A binder for this ATP-binding sugar transporter faces a mixed chemical problem. The site combines exposed backbone, a few greasy side chains and charges of both signs, and polar groups that give up water need new partners.

Target: MPLPLKKAVDSLFNRCGTIGNYQGRGVLFLLIEPDEVVGVGFVKAHTDTHFMKIRMSDAPDLAVGDTIETDAVTYRVHKEPVKDIHNLVWSVDVLCN

Starting antibody Fv: VH: QVQLQESGPGLVKPSETLSLTCTVSGFSVSSYSLSWIRQPPGKGLEWIGYIFRGESKNFHSPLKSRVTISVDTSKNQFSLKLSSVTAADTAVYYCAKLPMGYDLRSGSKSSRDYWGQGTLVTVSS VL: DIQMTQSPSSLSASVGDRVTITCRASENVGLFFAWYQQKQGKAPKLLLYALSYLADGVPSRFSGSGSGTDYTLTISSLQPEDFATYFCQHLYATPYTFGQGTKLEIK

The predicted pose of the binder on its target:
Amino acid sequence: MPLPLKKAVDSLFNRCGTIGNYQGRGVLFLLIEPDEVVGVGFVKAHTDTHFMKIRMSDAPDLAVGDTIETDAVTYRVHKEPVKDIHNLVWSVDVLCN
Amino acid sequence: QVQLQESGPGLVKPSETLSLTCTVSGFSVSSYSLSWIRQPPGKGLEWIGYIFRGESKNFHSPLKSRVTISVDTSKNQFSLKLSSVTAADTAVYYCAKLPMGYDLRSGSKSSRDYWGQGTLVTVSS
Amino acid sequence: DIQMTQSPSSLSASVGDRVTITCRASENVGLFFAWYQQKQGKAPKLLLYALSYLADGVPSRFSGSGSGTDYTLTISSLQPEDFATYFCQHLYATPYTFGQGTKLEIK
């Protein structure tokens, strides 16, 4: 089916994503890291909050308190997930522990 | 050096519980997803179930109603119990770390697999 | 459950040959797909993950691809050490099923 925007989303996630696990399902997500401050290496070491983009097709029922698992980190959905205007991508605040 | 090693009885009677332990060295059982996989002699591989970063997770499996997977972080071990066994449960049993959570753009240790040598469990009277 | 069907179940080839093994999934599993090599009497080893990424230490003669529900493993120039059984596996949704295997015999 011709959904060029969906193909563009899938291409981005397939090229740049992180593979994780949501309730036994494979998911692709992107972490949006804050930019480093020029001239000073800044890492938000005291905050566990990150911004994450997740394909809605991988996690259609994503909710507050749900976890996205990787071997390195468990991410917990902190606030209500927000859909993009095309209903293709979740934007989520996550905590890592 | 990473090593996974299965241990447990090699012979189990029908209707009893098969019990295996995987001892992990070189990383913590809490660091990765870890699976049990079996291979009947001369046959293919069957995924049994997993834990994720030291926690039991819900999963679907043909064996789910008979399977318990548990972890002992103090001994760095995770274990399989398979209840009500029959001759069909005779197999080589492997513990393994499979590539389940990793970044596609950068190679990482999370994309590596690790397997035990496997242990044959025979179900026989 | 997602079923994985490999073909052929066995094949013979000569050193230097190009070999292709296929795996068909009952639904599209995307990048959540891996290939393993198992030598007789040994545990399996990962060859490729996420369709086409070579596992650490795997020679570049191995390559993988997939489109829709059809996935392929290619060995571009077969070597004597490639005698083994090959398995595909999806990691998309539990249970993470394997294909039934392809035994590769080298003449």

All structures and binding effects here come from computation, and none is an experimental result. H: and L: mark the binder's heavy and light chains, each numbered sequentially, and unprefixed residues belong to the target. The baseline is the best design so far, initially the starting Fv.

## Design 1

Problem: What does L:T94H/L:Y96M do in CDR-L3?

Solution: The pair is predicted to be strongly deleterious. L:T94 makes a backbone hydrogen bond with G24, whereas histidine only packs there. L:Y96 hydrogen-bonds to N21 and the G24 backbone, while methionine, lacking a hydroxyl, holds no contact. Losing these polar anchors probably explains the drop.

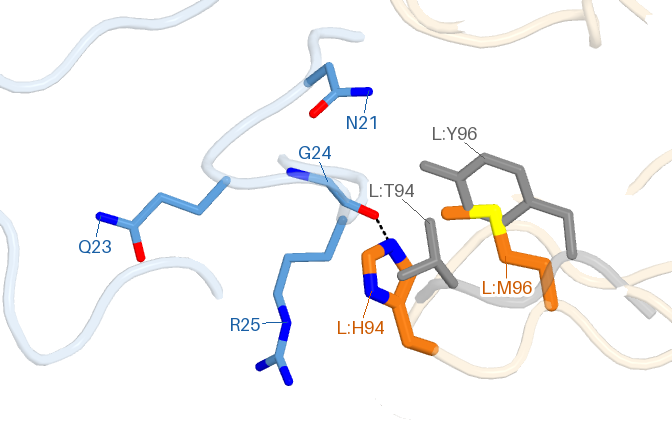
L:T94H/L:Y96M near target N21 and G24, with old side chains gray, new ones orange and target residues blue. In every panel, a dashed line is a polar contact in that particular model; the description keeps to bonds found in a majority of the models.

## Design 2

Problem: How does H:S33E/H:Y50S fare?

Solution: The predicted effect is deleterious. H:S33 in CDR-H1 loses its backbone hydrogen bond to D71, an acid that may repel the incoming glutamate. In CDR-H2, serine gives up tyrosine's faint contact with N21 and G24. The L:T94–G24 and L:Y96–N21 bonds also disappear.

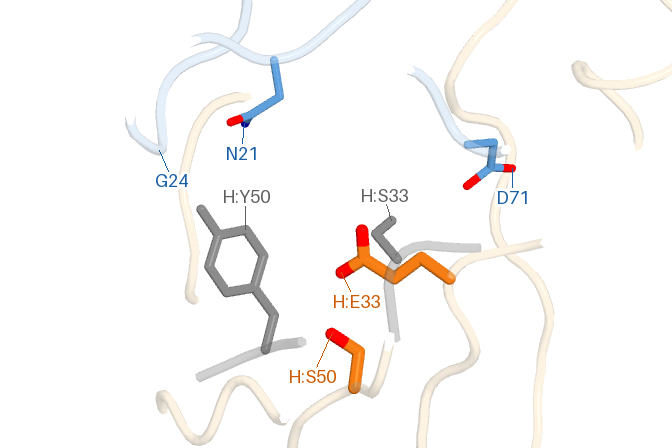
H:S33E/H:Y50S beside target N21, G24 and D71.

## Design 3

Problem: What follows from H:Y102A in CDR-H3?

Solution: This swap is predicted to be beneficial and becomes the baseline. Alanine keeps both the backbone hydrogen bond and the packing with I19, so the ring appears dispensable. Its removal may let neighboring loops resettle: H:S33 gains a bond to E69 and H:Y50 one to the G24 backbone, though H:R53 loses bonds to A72 and T74, and H:K57 its E69 salt bridge.

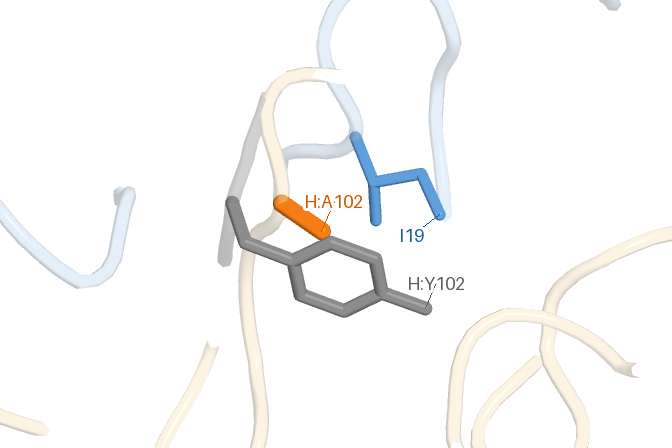
H:Y102A next to target I19.

## Design 4

Problem: What about H:Y50W/H:F52Y in CDR-H2?

Solution: The prediction is neutral, so the baseline stands. Tryptophan packs against G24 in place of tyrosine's hydrogen bond. H:Y52 trades packing on E69 and T74 for hydrogen bonds to T67 and the Q23 backbone. Gains and losses seem to cancel.

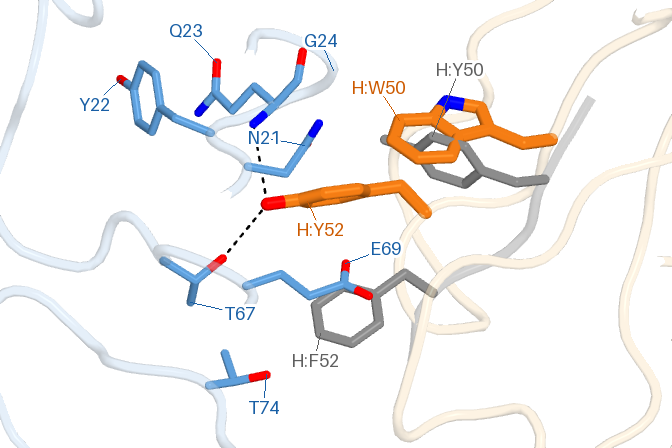
H:Y50W/H:F52Y among target Q23, G24, T67 and E69.

## Design 5

Problem: How does H:D103W/L:Y92H compare?

Solution: It is predicted to be deleterious. Histidine retains the backbone bond to G26, and tryptophan, like the aspartate it replaces in CDR-H3, only grazes the target. However, the binder shifts, losing the H:S33–E69 and H:Y50–G24 bonds while H:R53 regains its earlier ones. Neither swap can be singled out.

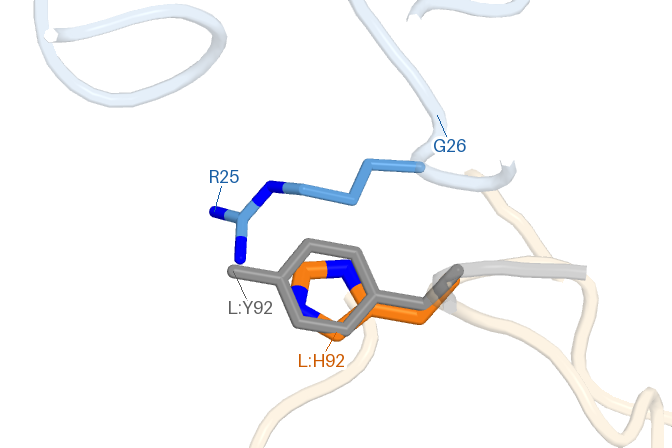
L:Y92H beside target R25 and G26.

## Design 6

Problem: What happens with H:Y50R/L:F32L?

Solution: A strongly deleterious effect is predicted, and the binding arrangement is too uncertain to read new contacts. In the baseline, H:Y50 bonds to the G24 backbone and L:F32 in CDR-L1 covers I19, G26 and V27. Removing both rings may strip away broad support against the target.

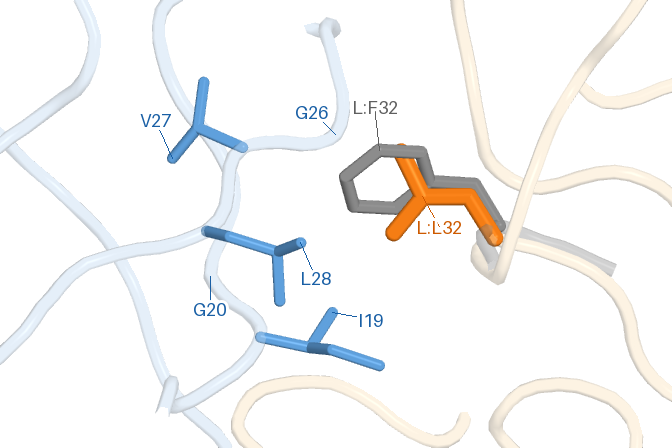
L:F32L by target I19, G26 and V27.

## Design 7

Problem: What is the effect of H:R112S/L:G30E?

Solution: Together they are predicted to be beneficial, and both join the baseline. In CDR-L1, glutamate forms a salt bridge with R55 where glycine had no steady contact, despite approaching the acidic D58. In CDR-H3, H:R112 only brushes D71, whereas H:S112 makes a backbone hydrogen bond to it. Either gain could be responsible.

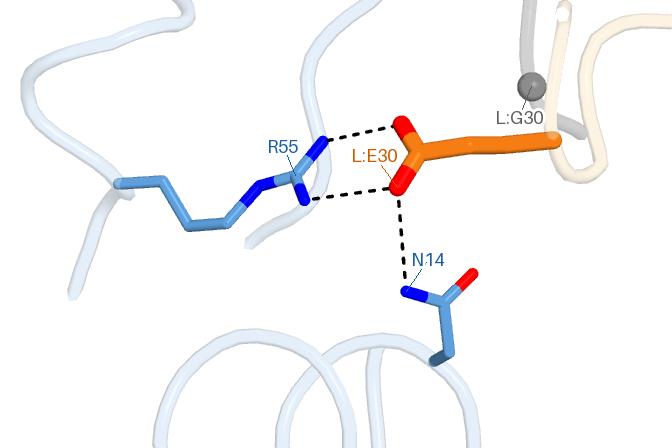
L:G30E near target N14 and R55.

## Design 8

Problem: What does H:D103N change?

Solution: The swap is predicted to be neutral and is not kept. Aspartate skims T18, and asparagine skims G17 and T18. The charge apparently matters little at this peripheral position.

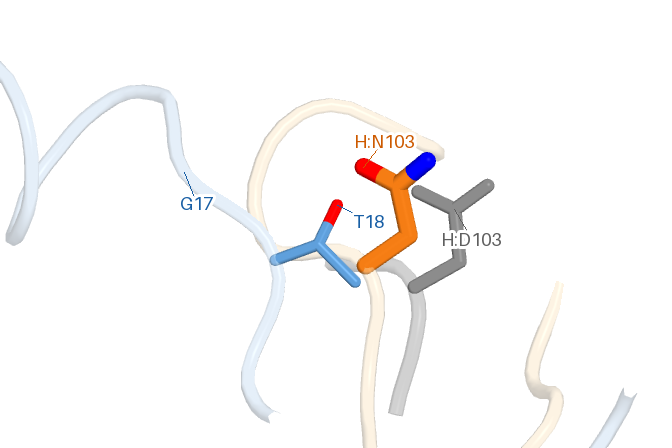
H:D103N beside target G17 and T18.

## Design 9

Problem: Where does H:Y50K/L:Y96L lead?

Solution: The predicted outcome is strongly deleterious. Both tyrosines pack on G24 and hydrogen-bond to its backbone, and L:Y96 also bonds to N21. Lysine makes only glancing contacts and leucine nothing steady. Glycine leaves the backbone exposed, which probably suits flat rings better than these side chains.

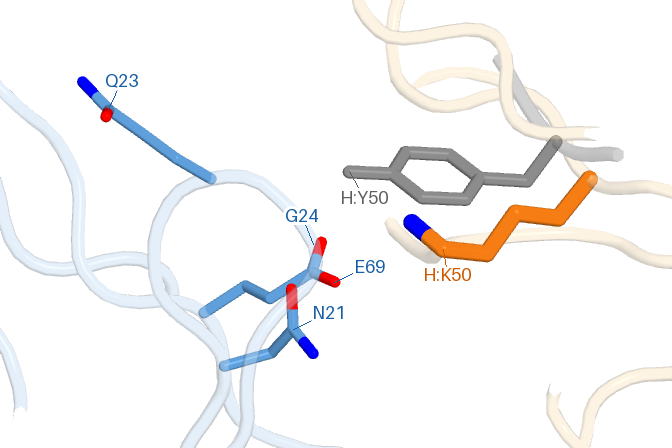
H:Y50K near target N21, G24 and E69.

## Design 10

Problem: How does the binder respond to H:S111L/L:L31N?

Solution: This pair is predicted to be strongly deleterious. Leucine cannot replace the hydrogen bond from H:S111 in CDR-H3 to D71, and the bonds from H:Y32 and H:S112 to D71 vanish too. In CDR-L1, asparagine loses the slight contact of L:L31 with N14 and I19. Disruption around D71 is a plausible cause, though neither swap is tested alone.

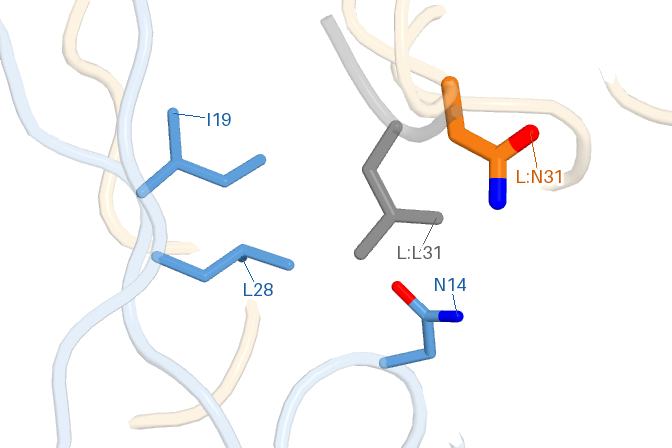
L:L31N near target N14, I19 and L28.

## Design 11

Problem: What comes of L:Y92R/L:A93E in CDR-L3?

Solution: The prediction is beneficial, and the pair enters the baseline. Arginine gives up tyrosine's hydrogen bond to R25 but keeps the backbone bond with G26, adds another bond to that backbone and forms a salt bridge with D58. Glutamate bridges to R25, which alanine hardly reaches. These charge pairs likely outweigh the closeness of L:R92 to the positive R25 and R55.

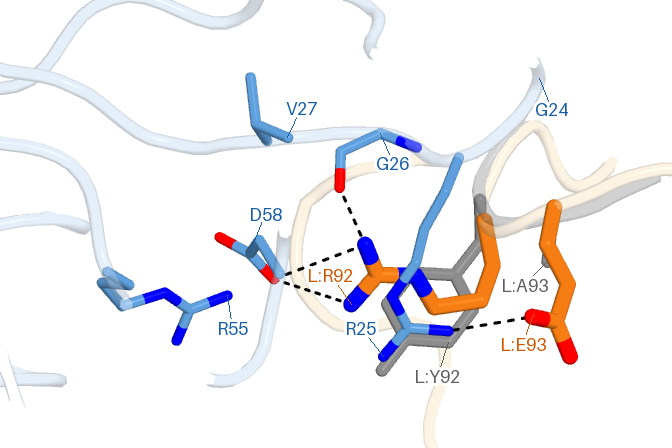
L:Y92R/L:A93E among target R25, G26, R55 and D58.

## Design 12

Problem: How does H:Y32K/H:D103Y perform?

Solution: It is predicted to be neutral, leaving the baseline in place. Lysine in CDR-H1 preserves the hydrogen bond to the D71 backbone but loses the ring's packing. H:Y103 adds packing on T18 and A72, with no evident net gain.

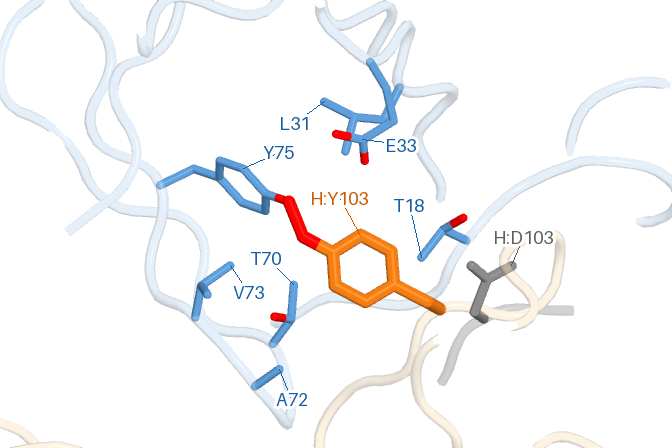
H:D103Y near target T18 and A72.

## Design 13

Problem: What does L:L51I do in CDR-L2?

Solution: A neutral effect is predicted, and the swap is dropped. Neither isomer holds a target contact, so moving the side-chain branch presumably leaves the interface alone.

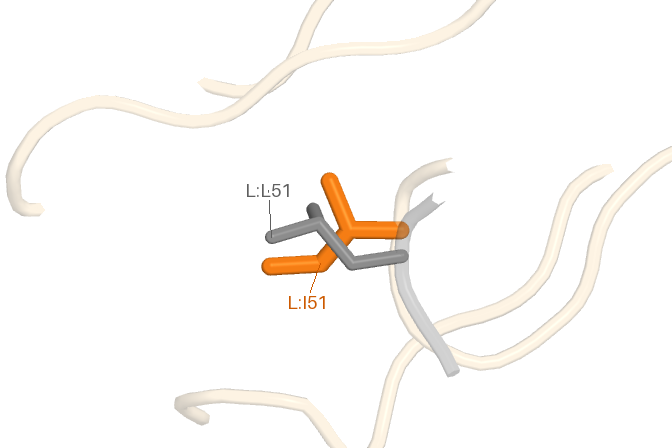
L:L51I, with no target residue close enough to draw.

## Design 14

Problem: What follows from H:M100N in CDR-H3?

Solution: The baseline stays, as this swap is predicted to be neutral. Methionine's packing on N21 gives way to a backbone hydrogen bond to D71. Meanwhile H:Y32 and H:S112 lose their bonds to D71, suggesting an exchange of partners.

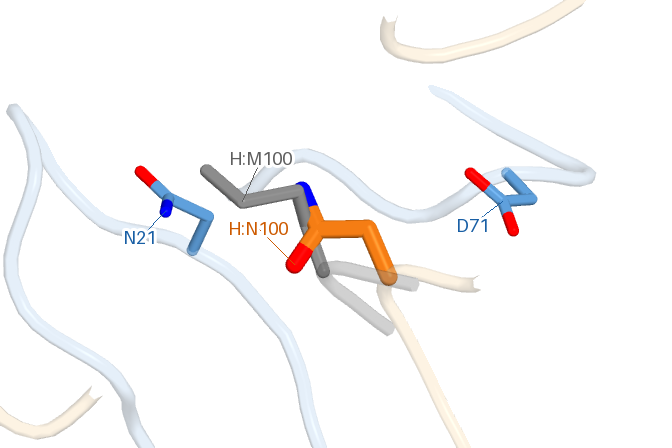
H:M100N with target N21 and D71.

## Design 15

Problem: What about H:F52Y/H:D103P?

Solution: The combination is predicted to be neutral and is not adopted. Tyrosine again bonds to Q23 and T67 in place of phenylalanine's packing on E69. Proline loses aspartate's marginal contacts, and H:A102 and H:L104 stop packing on I19, possibly offsetting the new bonds.

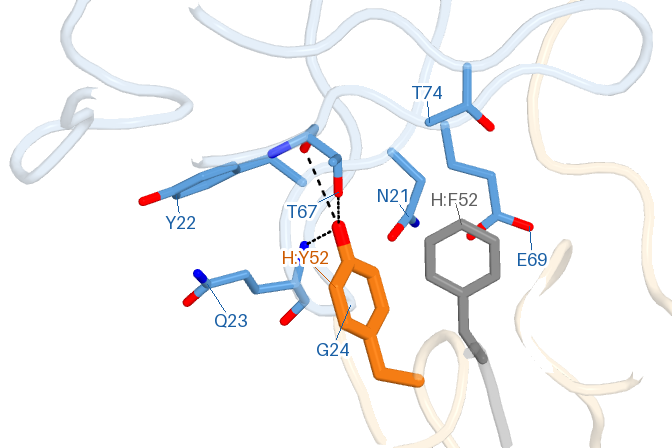
H:F52Y among target Q23, T67 and E69.

## Design 16

Problem: How does H:F52L fare?

Solution: The predicted effect is neutral, so phenylalanine remains. Leucine packs on Q23 instead of E69, suggesting that this position does not require a ring.

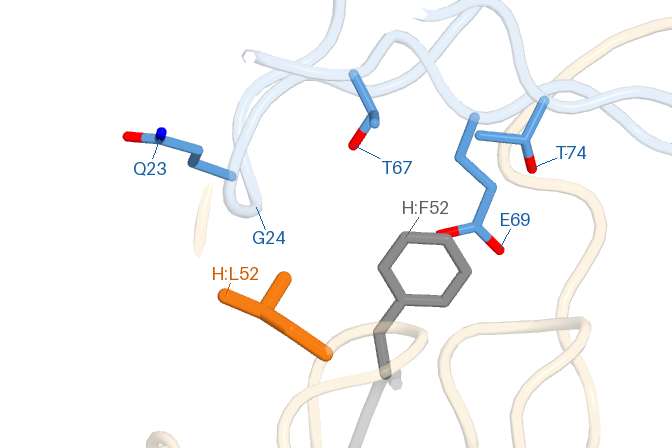
H:F52L near target Q23 and E69.

## Design 17

Problem: What happens with H:M100N/H:D103N?

Solution: Like each swap alone, the pair is predicted to be neutral and is not kept. H:N100 again trades N21 packing for a backbone bond to D71, and H:N103 packs on T18, which aspartate only skims. Lost bonds from H:Y32 to D71 and H:S33 to E69 may balance these gains.

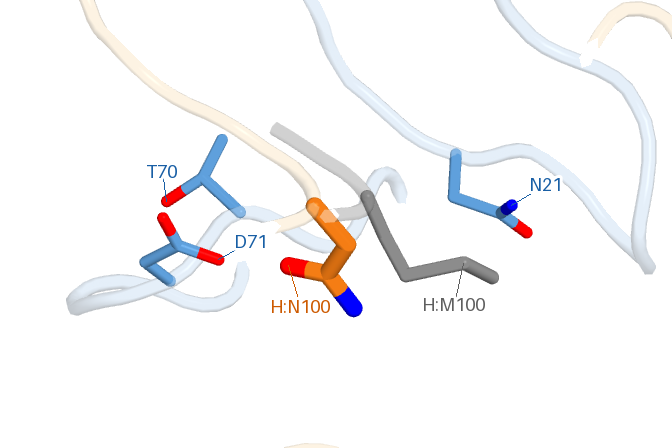
H:M100N beside target N21, T70 and D71.

## What the target wants

Design 11 is the best overall, carrying H:Y102A/H:R112S/L:G30E/L:Y92R/L:A93E. It is predicted to bind far better than the start, with a confidently modelled interface.

Final sequence: VH: QVQLQESGPGLVKPSETLSLTCTVSGFSVSSYSLSWIRQPPGKGLEWIGYIFRGESKNFHSPLKSRVTISVDTSKNQFSLKLSSVTAADTAVYYCAKLPMGADLRSGSKSSSDYWGQGTLVTVSS VL: DIQMTQSPSSLSASVGDRVTITCRASENVELFFAWYQQKQGKAPKLLLYALSYLADGVPSRFSGSGSGTDYTLTISSLQPEDFATYFCQHLRETPYTFGQGTKLEIK

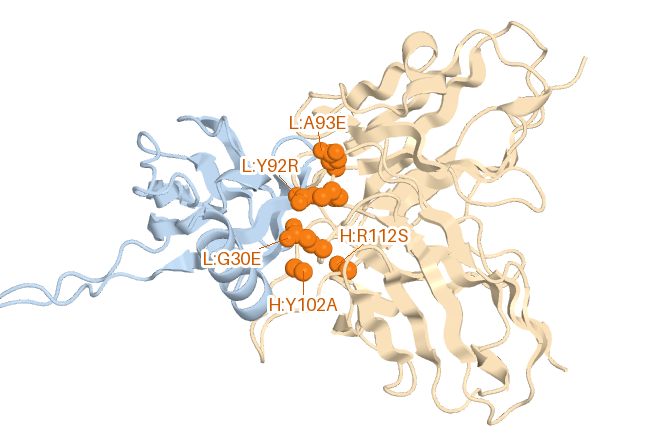
The final complex, with target pale blue, binder pale orange and side chains that differ from the start as orange spheres.

The predictions favor aromatic rings at H:Y50 and L:Y96 against G24, with the L:Y96 hydroxyl reaching N21. Around D71, they favor the salt bridge from H:K97 and small polar residues at H:S111 and H:S112, with H:S33 bonding to nearby E69. I19 is covered by the small H:A102 and the hydrophobic H:L104 and L:F32, while backbone bonds hold G17, I19, G24 and G26. The light chain does best with matched charges: L:E30 for R55, L:R92 for D58 and L:E93 for R25.

H:F52, H:M100, H:D103 and L:L51 tolerate some variation without predicted gain. The predictions argue against nonaromatic replacements for the tyrosines at G24, an acid at H:S33 and a greasy residue at H:S111, although each of these warnings rests on paired swaps.